# Nanobody variants against the histidine kinase FilI

The target is the methanogenesis regulatory histidine kinase FilI from Methanothrix harundinacea.

Target sequence: RDRLLSASAAASYSLLVNYDIDQIIIDVLQLLGEAVEADRAYIFENQTVDGEVLMSQRYEWTKGEVEPQINNPVLQSLPYHPDSSTFYEIISRGRPYVGLVKDLPESERAYLAPQGIVSILIVPIFVEDRLWGFIGFDDCHRERFWSNGEISVLQVAAGSIGGAFIR

Starting nanobody, numbered sequentially along the chain: DVQLVESGGGLVQPGGSLRLSCAASGFTFSRYHMGWFRQAPGKEREFIGAISNSGGSTFYEVSEKGRFTISRDNSKNTLYLQMNSLRPEDTAVYYCAASKYWTEGMEYDYWGQGTLVTVSS

Here is the predicted structure of the unmutated complex.
Amino acid sequence: RDRLLSASAAASYSLLVNYDIDQIIIDVLQLLGEAVEADRAYIFENQTVDGEVLMSQRYEWTKGEVEPQINNPVLQSLPYHPDSSTFYEIISRGRPYVGLVKDLPESERAYLAPQGIVSILIVPIFVEDRLWGFIGFDDCHRERFWSNGEISVLQVAAGSIGGAFIR
Amino acid sequence: DVQLVESGGGLVQPGGSLRLSCAASGFTFSRYHMGWFRQAPGKEREFIGAISNSGGSTFYEVSEKGRFTISRDNSKNTLYLQMNSLRPEDTAVYYCAASKYWTEGMEYDYWGQGTLVTVSS
Repeated sequence: RDRLLSASAAASYSLLVNYDIDQIIIDVLQLLGEAVEADRAYIFENQTVDGEVLMSQRYEWTKGEVEPQINNPVLQSLPYHPDSSTFYEIISRGRPYVGLVKDLPESERAYLAPQGIVSILIVPIFVEDRLWGFIGFDDCHRERFWSNGEISVLQVAAGSIGGAFIR
Repeated sequence: DVQLVESGGGLVQPGGSLRLSCAASGFTFSRYHMGWFRQAPGKEREFIGAISNSGGSTFYEVSEKGRFTISRDNSKNTLYLQMNSLRPEDTAVYYCAASKYWTEGMEYDYWGQGTLVTVSS
């Protein structure tokens, strides 16, 4: 609890004072991922191609022996499937997306289950009022419950990340 | 239409026990995670704990350590709260709620009307 608040503050400060955005983002993911005791933390960026919004993983931190997904080609130019999933609708409205992988639509399970994810938390990142992408956290071992306090702190951190991408 | 109806409230002496039930209808109960909340007179509603849609996972707010147990029976569309070692501070209206999300309270879709529990001599 106090550790997550401290990690969020440190991450926000790092994003304000440093100039190497790629390394700073990786350090921020480690700080936040360790503070919430996640197995992975990552950032996806959105891209619009022919009117369709696609998501691509750009950054990742993994805990220990957890299998990295940064080089997984399935996670590049991946559609949201808005006709069969509420994922895009929820995060585009500024809301976090929380789920047990077993409860999610097949369109999402198809790429989440092979990664070994049991519980996932997604927090949207907005840049100039547009849904730029999101930060995500995986628990690969348990049906992790996410408290309102944790989500609120991570929403603030996502805002700081969005601010850094403006620059 | 969706209904959540709590029952089992009443007057109980300090140290006693009560078991609350929450009967669900009008939606697919087994797809929803369920939570228990309470609201004491003059206070904000507070989260007690939650149980996953399958019943395989539970979460309890730290202040309730070991006194309360949440369970569910998906074949009966019923959620339960077993309360032991009751104290006067547990006097409140108790509510069940249903959510599609495994989280504390970001989005609870359905709420019951509440059942009063009074703990007094």

Every structure and every verdict on binding here comes from computation, not measurement.

1. What does N53R, which puts a long, positive side chain in the binder's CDR2, do to the starting design? Prediction: binding is essentially unchanged. N53 donates a hydrogen bond to target D103, and arginine turns this into a salt bridge. However, it also sits near the positive target K102, and binder S57 loses its hydrogen bond to target E143. These effects may cancel, and the start remains the running best.

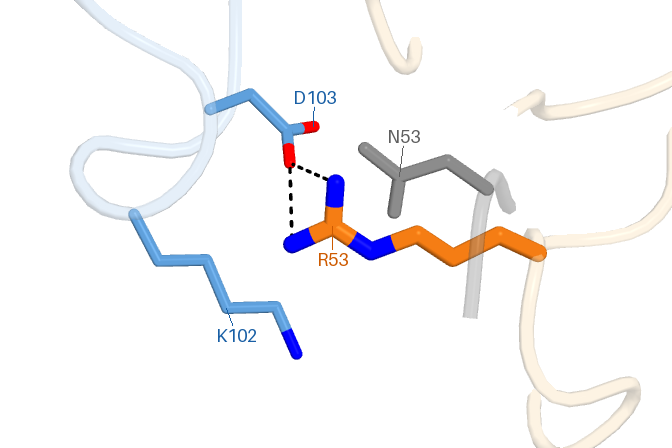
N53R beside target K102 and D103, with the old side chain in gray, the new one in orange and target residues in blue. These views use one predicted model apiece and draw its polar contacts as dashes; the text counts only contacts that most of the models share.

2. How does lysine fare at the same position, in N53K? Prediction: neither a gain nor a loss. Lysine also pairs with target D103, this time without a close approach to target K102, but the bond from binder S57 to target E143 again disappears. A new salt bridge need not help when another contact is given up, and N53 stays.

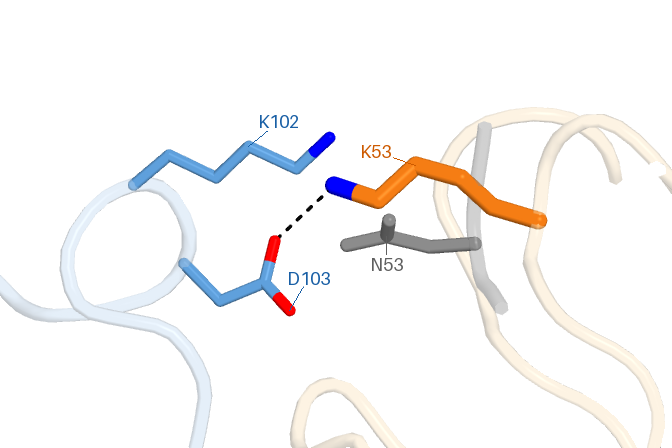
N53K with target K102 and D103.

3. What happens when a small CDR2 side chain becomes aromatic, in S57Y? Prediction: a large loss. The binder's serine forms a hydrogen bond with target E143, whereas the tyrosine variant cannot be placed reliably on the target. Tyrosine keeps a hydroxyl but holds it much farther out, so it may simply be too big here. The serine is retained.

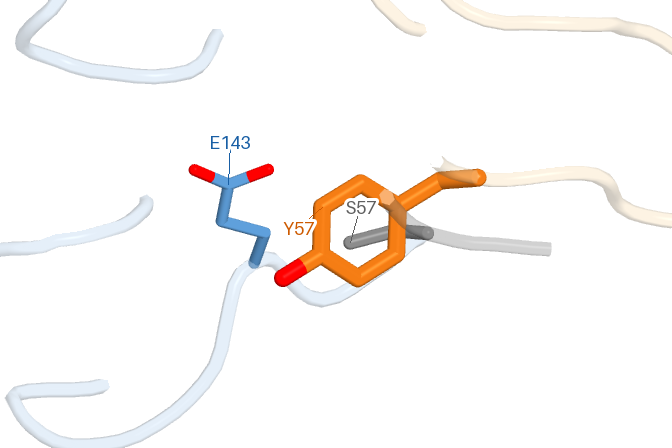
S57Y with target E143.

4. What does a negative charge in CDR2 do, with N53D? Prediction: the replacement is computed to be slightly favorable. Aspartate trades the hydrogen bond to target D103 for a salt bridge with target K102 and, unlike arginine and lysine, leaves the bond from binder S57 intact. Repulsion from the nearby target D103 may limit the benefit. N53D becomes the running best.

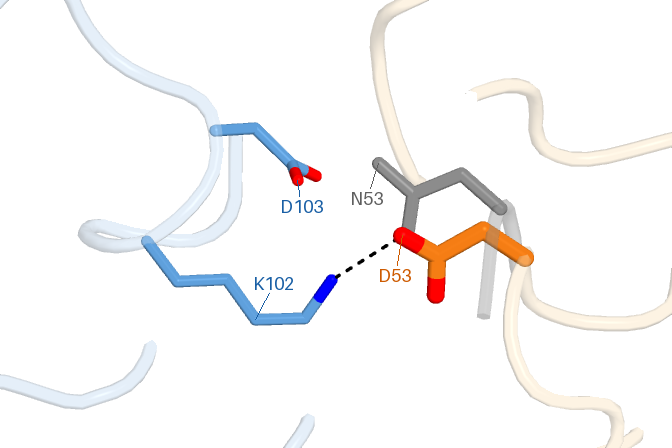
N53D with target K102 and D103.

5. How does this position respond to proline, in D53P? Prediction: binding is expected to weaken greatly. The carboxylate that pairs with target K102 is gone, and no trustworthy arrangement of the complex emerges. Since asparagine does nearly as well without that salt bridge, the likelier cause is proline's constraint on the CDR2 backbone. D53 carries forward.

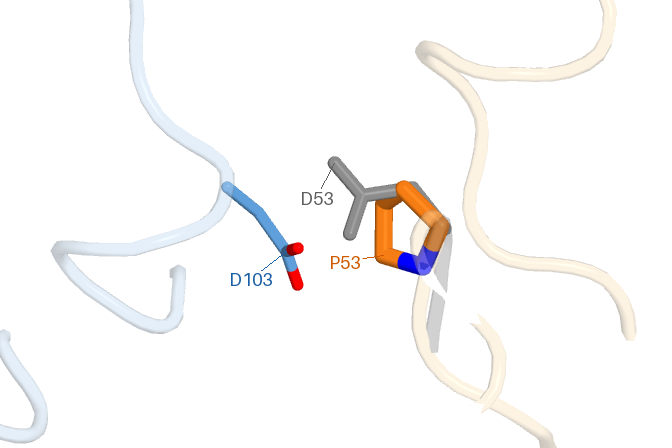
D53P with target D103, the earlier binder superimposed on the new pose.

6. What follows from exchanging one ring for another in CDR1, with H33Y? Prediction: the exchange is computed to be highly unfavorable. Binder H33 both rests against target D103 and hydrogen-bonds to it. The modelled complex with tyrosine is too uncertain to interpret, though a longer ring plausibly cannot reproduce that close fit. Histidine stays.

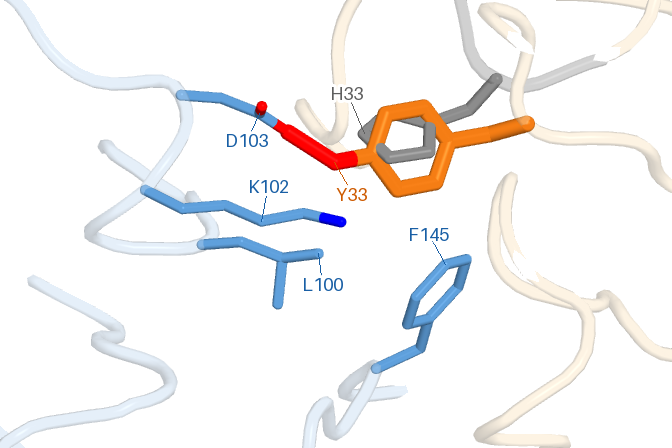
H33Y with target L100, K102, D103 and F145.

7. What is the effect of a smaller hydrophobic residue in CDR3, with W102L? Prediction: a large loss. Binder W102 lies against target L100, E143 and F145 and forms a hydrogen bond with the E143 backbone. The leucine variant has no dependable binding geometry. Hydrophobicity alone seems insufficient, perhaps because leucine lacks both the broad ring and its hydrogen-bond donor, and W102 is kept.

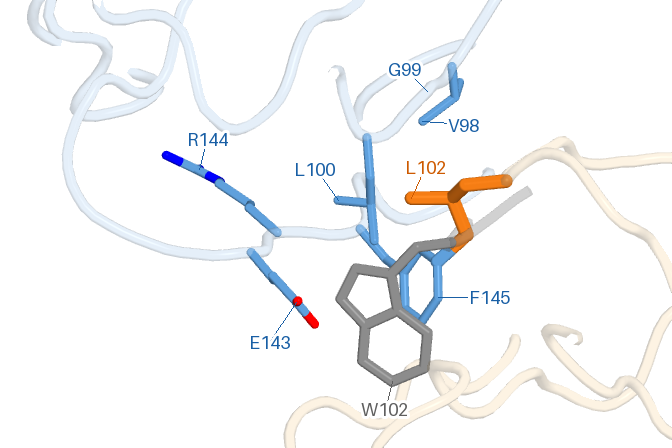
W102L with target V98, G99, L100, E143, R144 and F145.

8. What comes of enlarging an aromatic ring in CDR2, with F59W? Prediction: the replacement is expected to strengthen binding. Phenylalanine touches target F145, and tryptophan keeps that contact while extending to target S147. The wider coverage probably outweighs the loss of packing between binder M106 and target V98. The running best is now N53D/F59W.

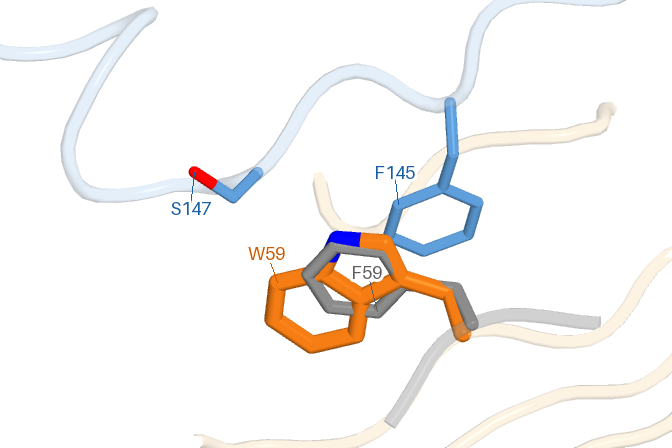
F59W with target F145 and S147.

9. How does an acidic residue in CDR3 fare, in W102E? Prediction: it is computed to be strongly unfavorable. The ring that covers target L100, E143 and F145 is removed, and the variant's position on the target is uncertain. A carboxylate would suit this largely nonpolar patch poorly, and the leucine result also suggests a need for tryptophan's shape. The running best is unchanged.

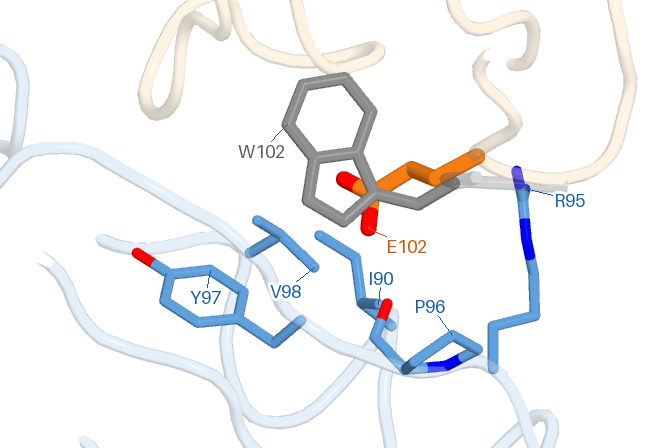
W102E with target I90, R95, P96, Y97 and V98, the earlier binder superimposed on the new pose.

10. What do two neighboring tyrosines in CDR3 do, in G105Y/M106Y? Prediction: a large gain. Binder G105 offers only a backbone hydrogen bond to target N148, which Y105 keeps while laying its ring on target P96 and I151. Binder M106 only grazes target I90, P96, Y97 and V98, whereas Y106 presses against V98 and hydrogen-bonds to the backbones of P96 and V98. The rings appear to fill an underused surface, though neither can be credited separately. Both join the running best.

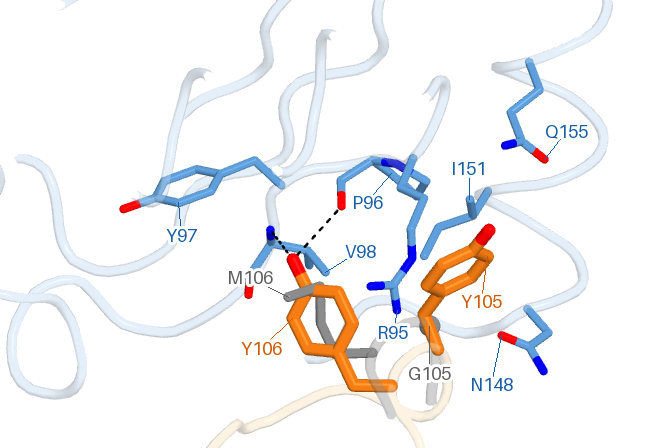
G105Y/M106Y with target R95, P96, Y97, V98, N148, I151 and Q155.

11. What if a CDR3 acid becomes shorter and neutral, in E104N? Prediction: no appreciable change. Binder E104 contacts target F145, S147 and N148, shares a backbone hydrogen bond with target W146, and bonds to both the backbone and the side chain of N148. Asparagine keeps only the F145 contact and the bond to the N148 backbone. Meanwhile, binder Y101 meets target D103, and binder Y105 exchanges its bond to N148 for packing, which may compensate. The charge seems dispensable, but the variant is not adopted.

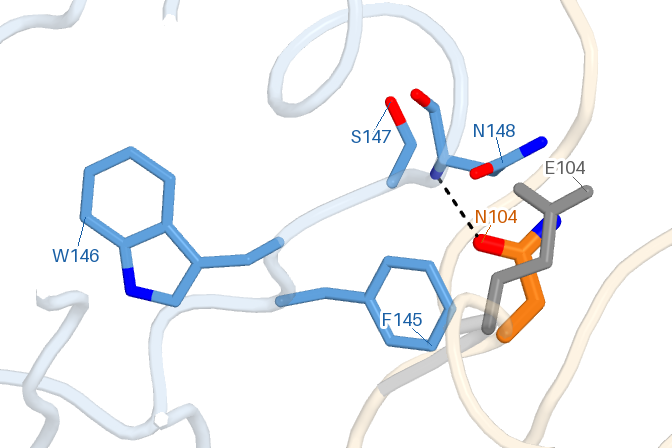
E104N with target F145, W146, S147 and N148.

12. How does a ring fare at that position, in E104Y? Prediction: binding is expected to weaken sharply. Glutamate fits along the target stretch from F145 to N148, while the tyrosine variant yields no convincing complex. Because neutral asparagine is tolerated, bulk is a more plausible cause than lost charge. The running best stands.

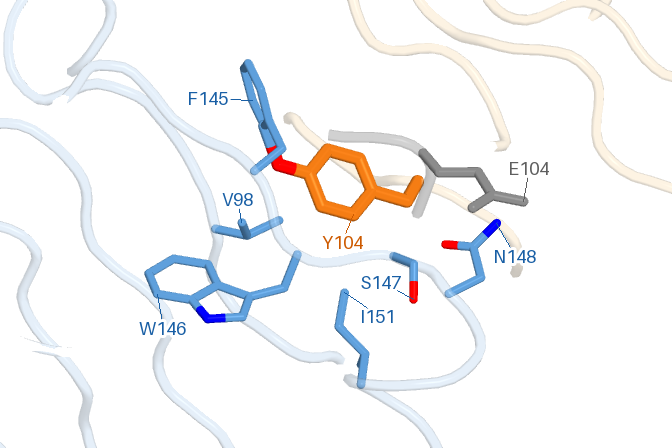
E104Y with target V98, F145, W146, S147, N148 and I151.

13. What does swapping a hydroxyl for a methyl group in CDR3 do, with T103V? Prediction: a loss. Binder T103 sits against target V98 and hydrogen-bonds to the backbone of target W146. Valine, of almost the same shape, touches both residues but loses the bond. The added packing, including binder Y101 against target D103, apparently cannot make up for it, so threonine stays.

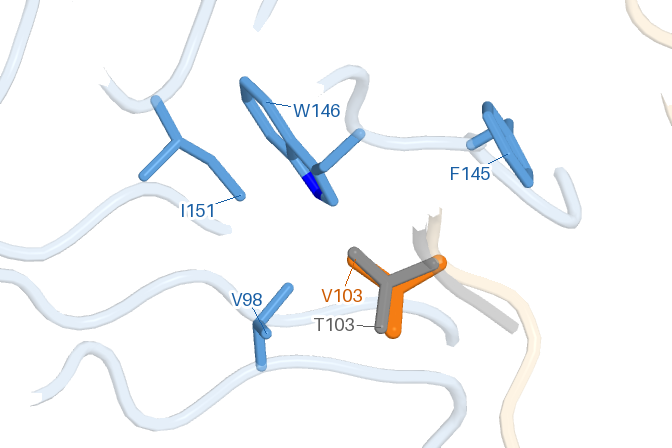
T103V with target V98, F145, W146 and I151.

14. What happens when the CDR3 acid is shortened but keeps its charge, in E104D? Prediction: a slight gain. Aspartate still touches target F145, S147 and N148 and bonds to the N148 backbone, but gives up the bonds to target W146 and the N148 side chain. Next door, binder Y105 trades its backbone bond to N148 for packing and gains a hydrogen bond to target Q155. That bond, absent with asparagine, may account for the difference. E104D enters the running best.

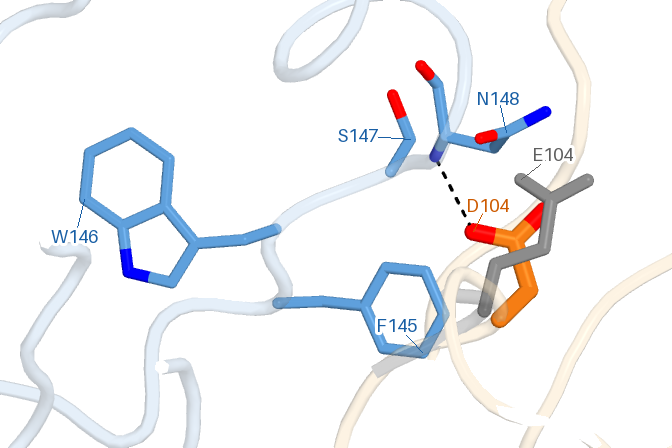
E104D with target F145, W146, S147 and N148.

15. What is the effect of a larger side chain in CDR2, with S52Y? Prediction: it is computed to be very unfavorable. Binder S52 only brushes target E143, while tyrosine lies against it and bonds to the backbones of target E143 and R144. Binder W102 also gains contacts with target R144 and W146. Yet binder H33 and S57 lose their hydrogen bonds to target D103 and E143, respectively, and binder D53 is no longer close to D103. The ring may push the binder out of its seating, although the contacts do not fully explain so large a loss. S52 is retained.

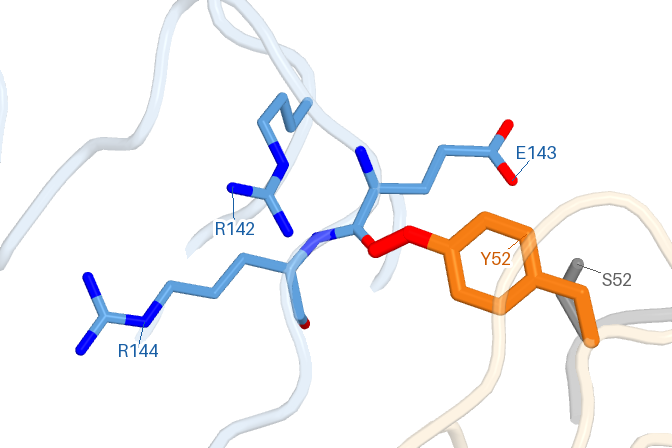
S52Y with target R142, E143 and R144.

The best design overall is N53D/F59W/E104D/G105Y/M106Y, with a confidently modelled interface and a large predicted gain over the start.

Final sequence: DVQLVESGGGLVQPGGSLRLSCAASGFTFSRYHMGWFRQAPGKEREFIGAISDSGGSTWYEVSEKGRFTISRDNSKNTLYLQMNSLRPEDTAVYYCAASKYWTDYYEYDYWGQGTLVTVSS

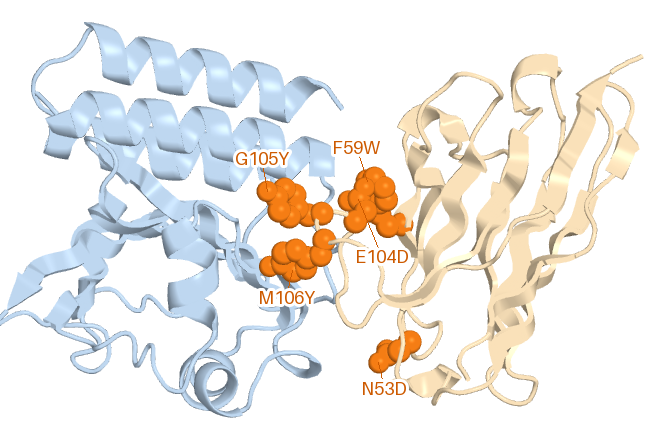
The whole final complex, with the target in pale blue, the binder in pale orange and the side chains that differ from the start as orange spheres.

The predictions favor a binder that surrounds target F145, here with F47, A50, W59, W102 and D104. Tryptophan is preferred to phenylalanine at binder position 59, and strongly preferred to leucine or glutamate at 102. Tyrosines at 105 and 106, taken together, suit the surface formed by target P96, V98 and I151, combining ring packing with hydrogen bonds.

Around these aromatic residues, the predictions favor compact polar side chains on the binder: histidine at 33 for target D103, serine at 57 for target E143 and threonine at 103 for the backbone of target W146. Aspartate has a slight edge at 53, facing target K102, and at 104, beside target N148, while a positive charge at 53 brings no predicted benefit. The replacements to avoid are tyrosine at 33, 52, 57 or 104, proline at 53, leucine or glutamate at 102, and valine at 103.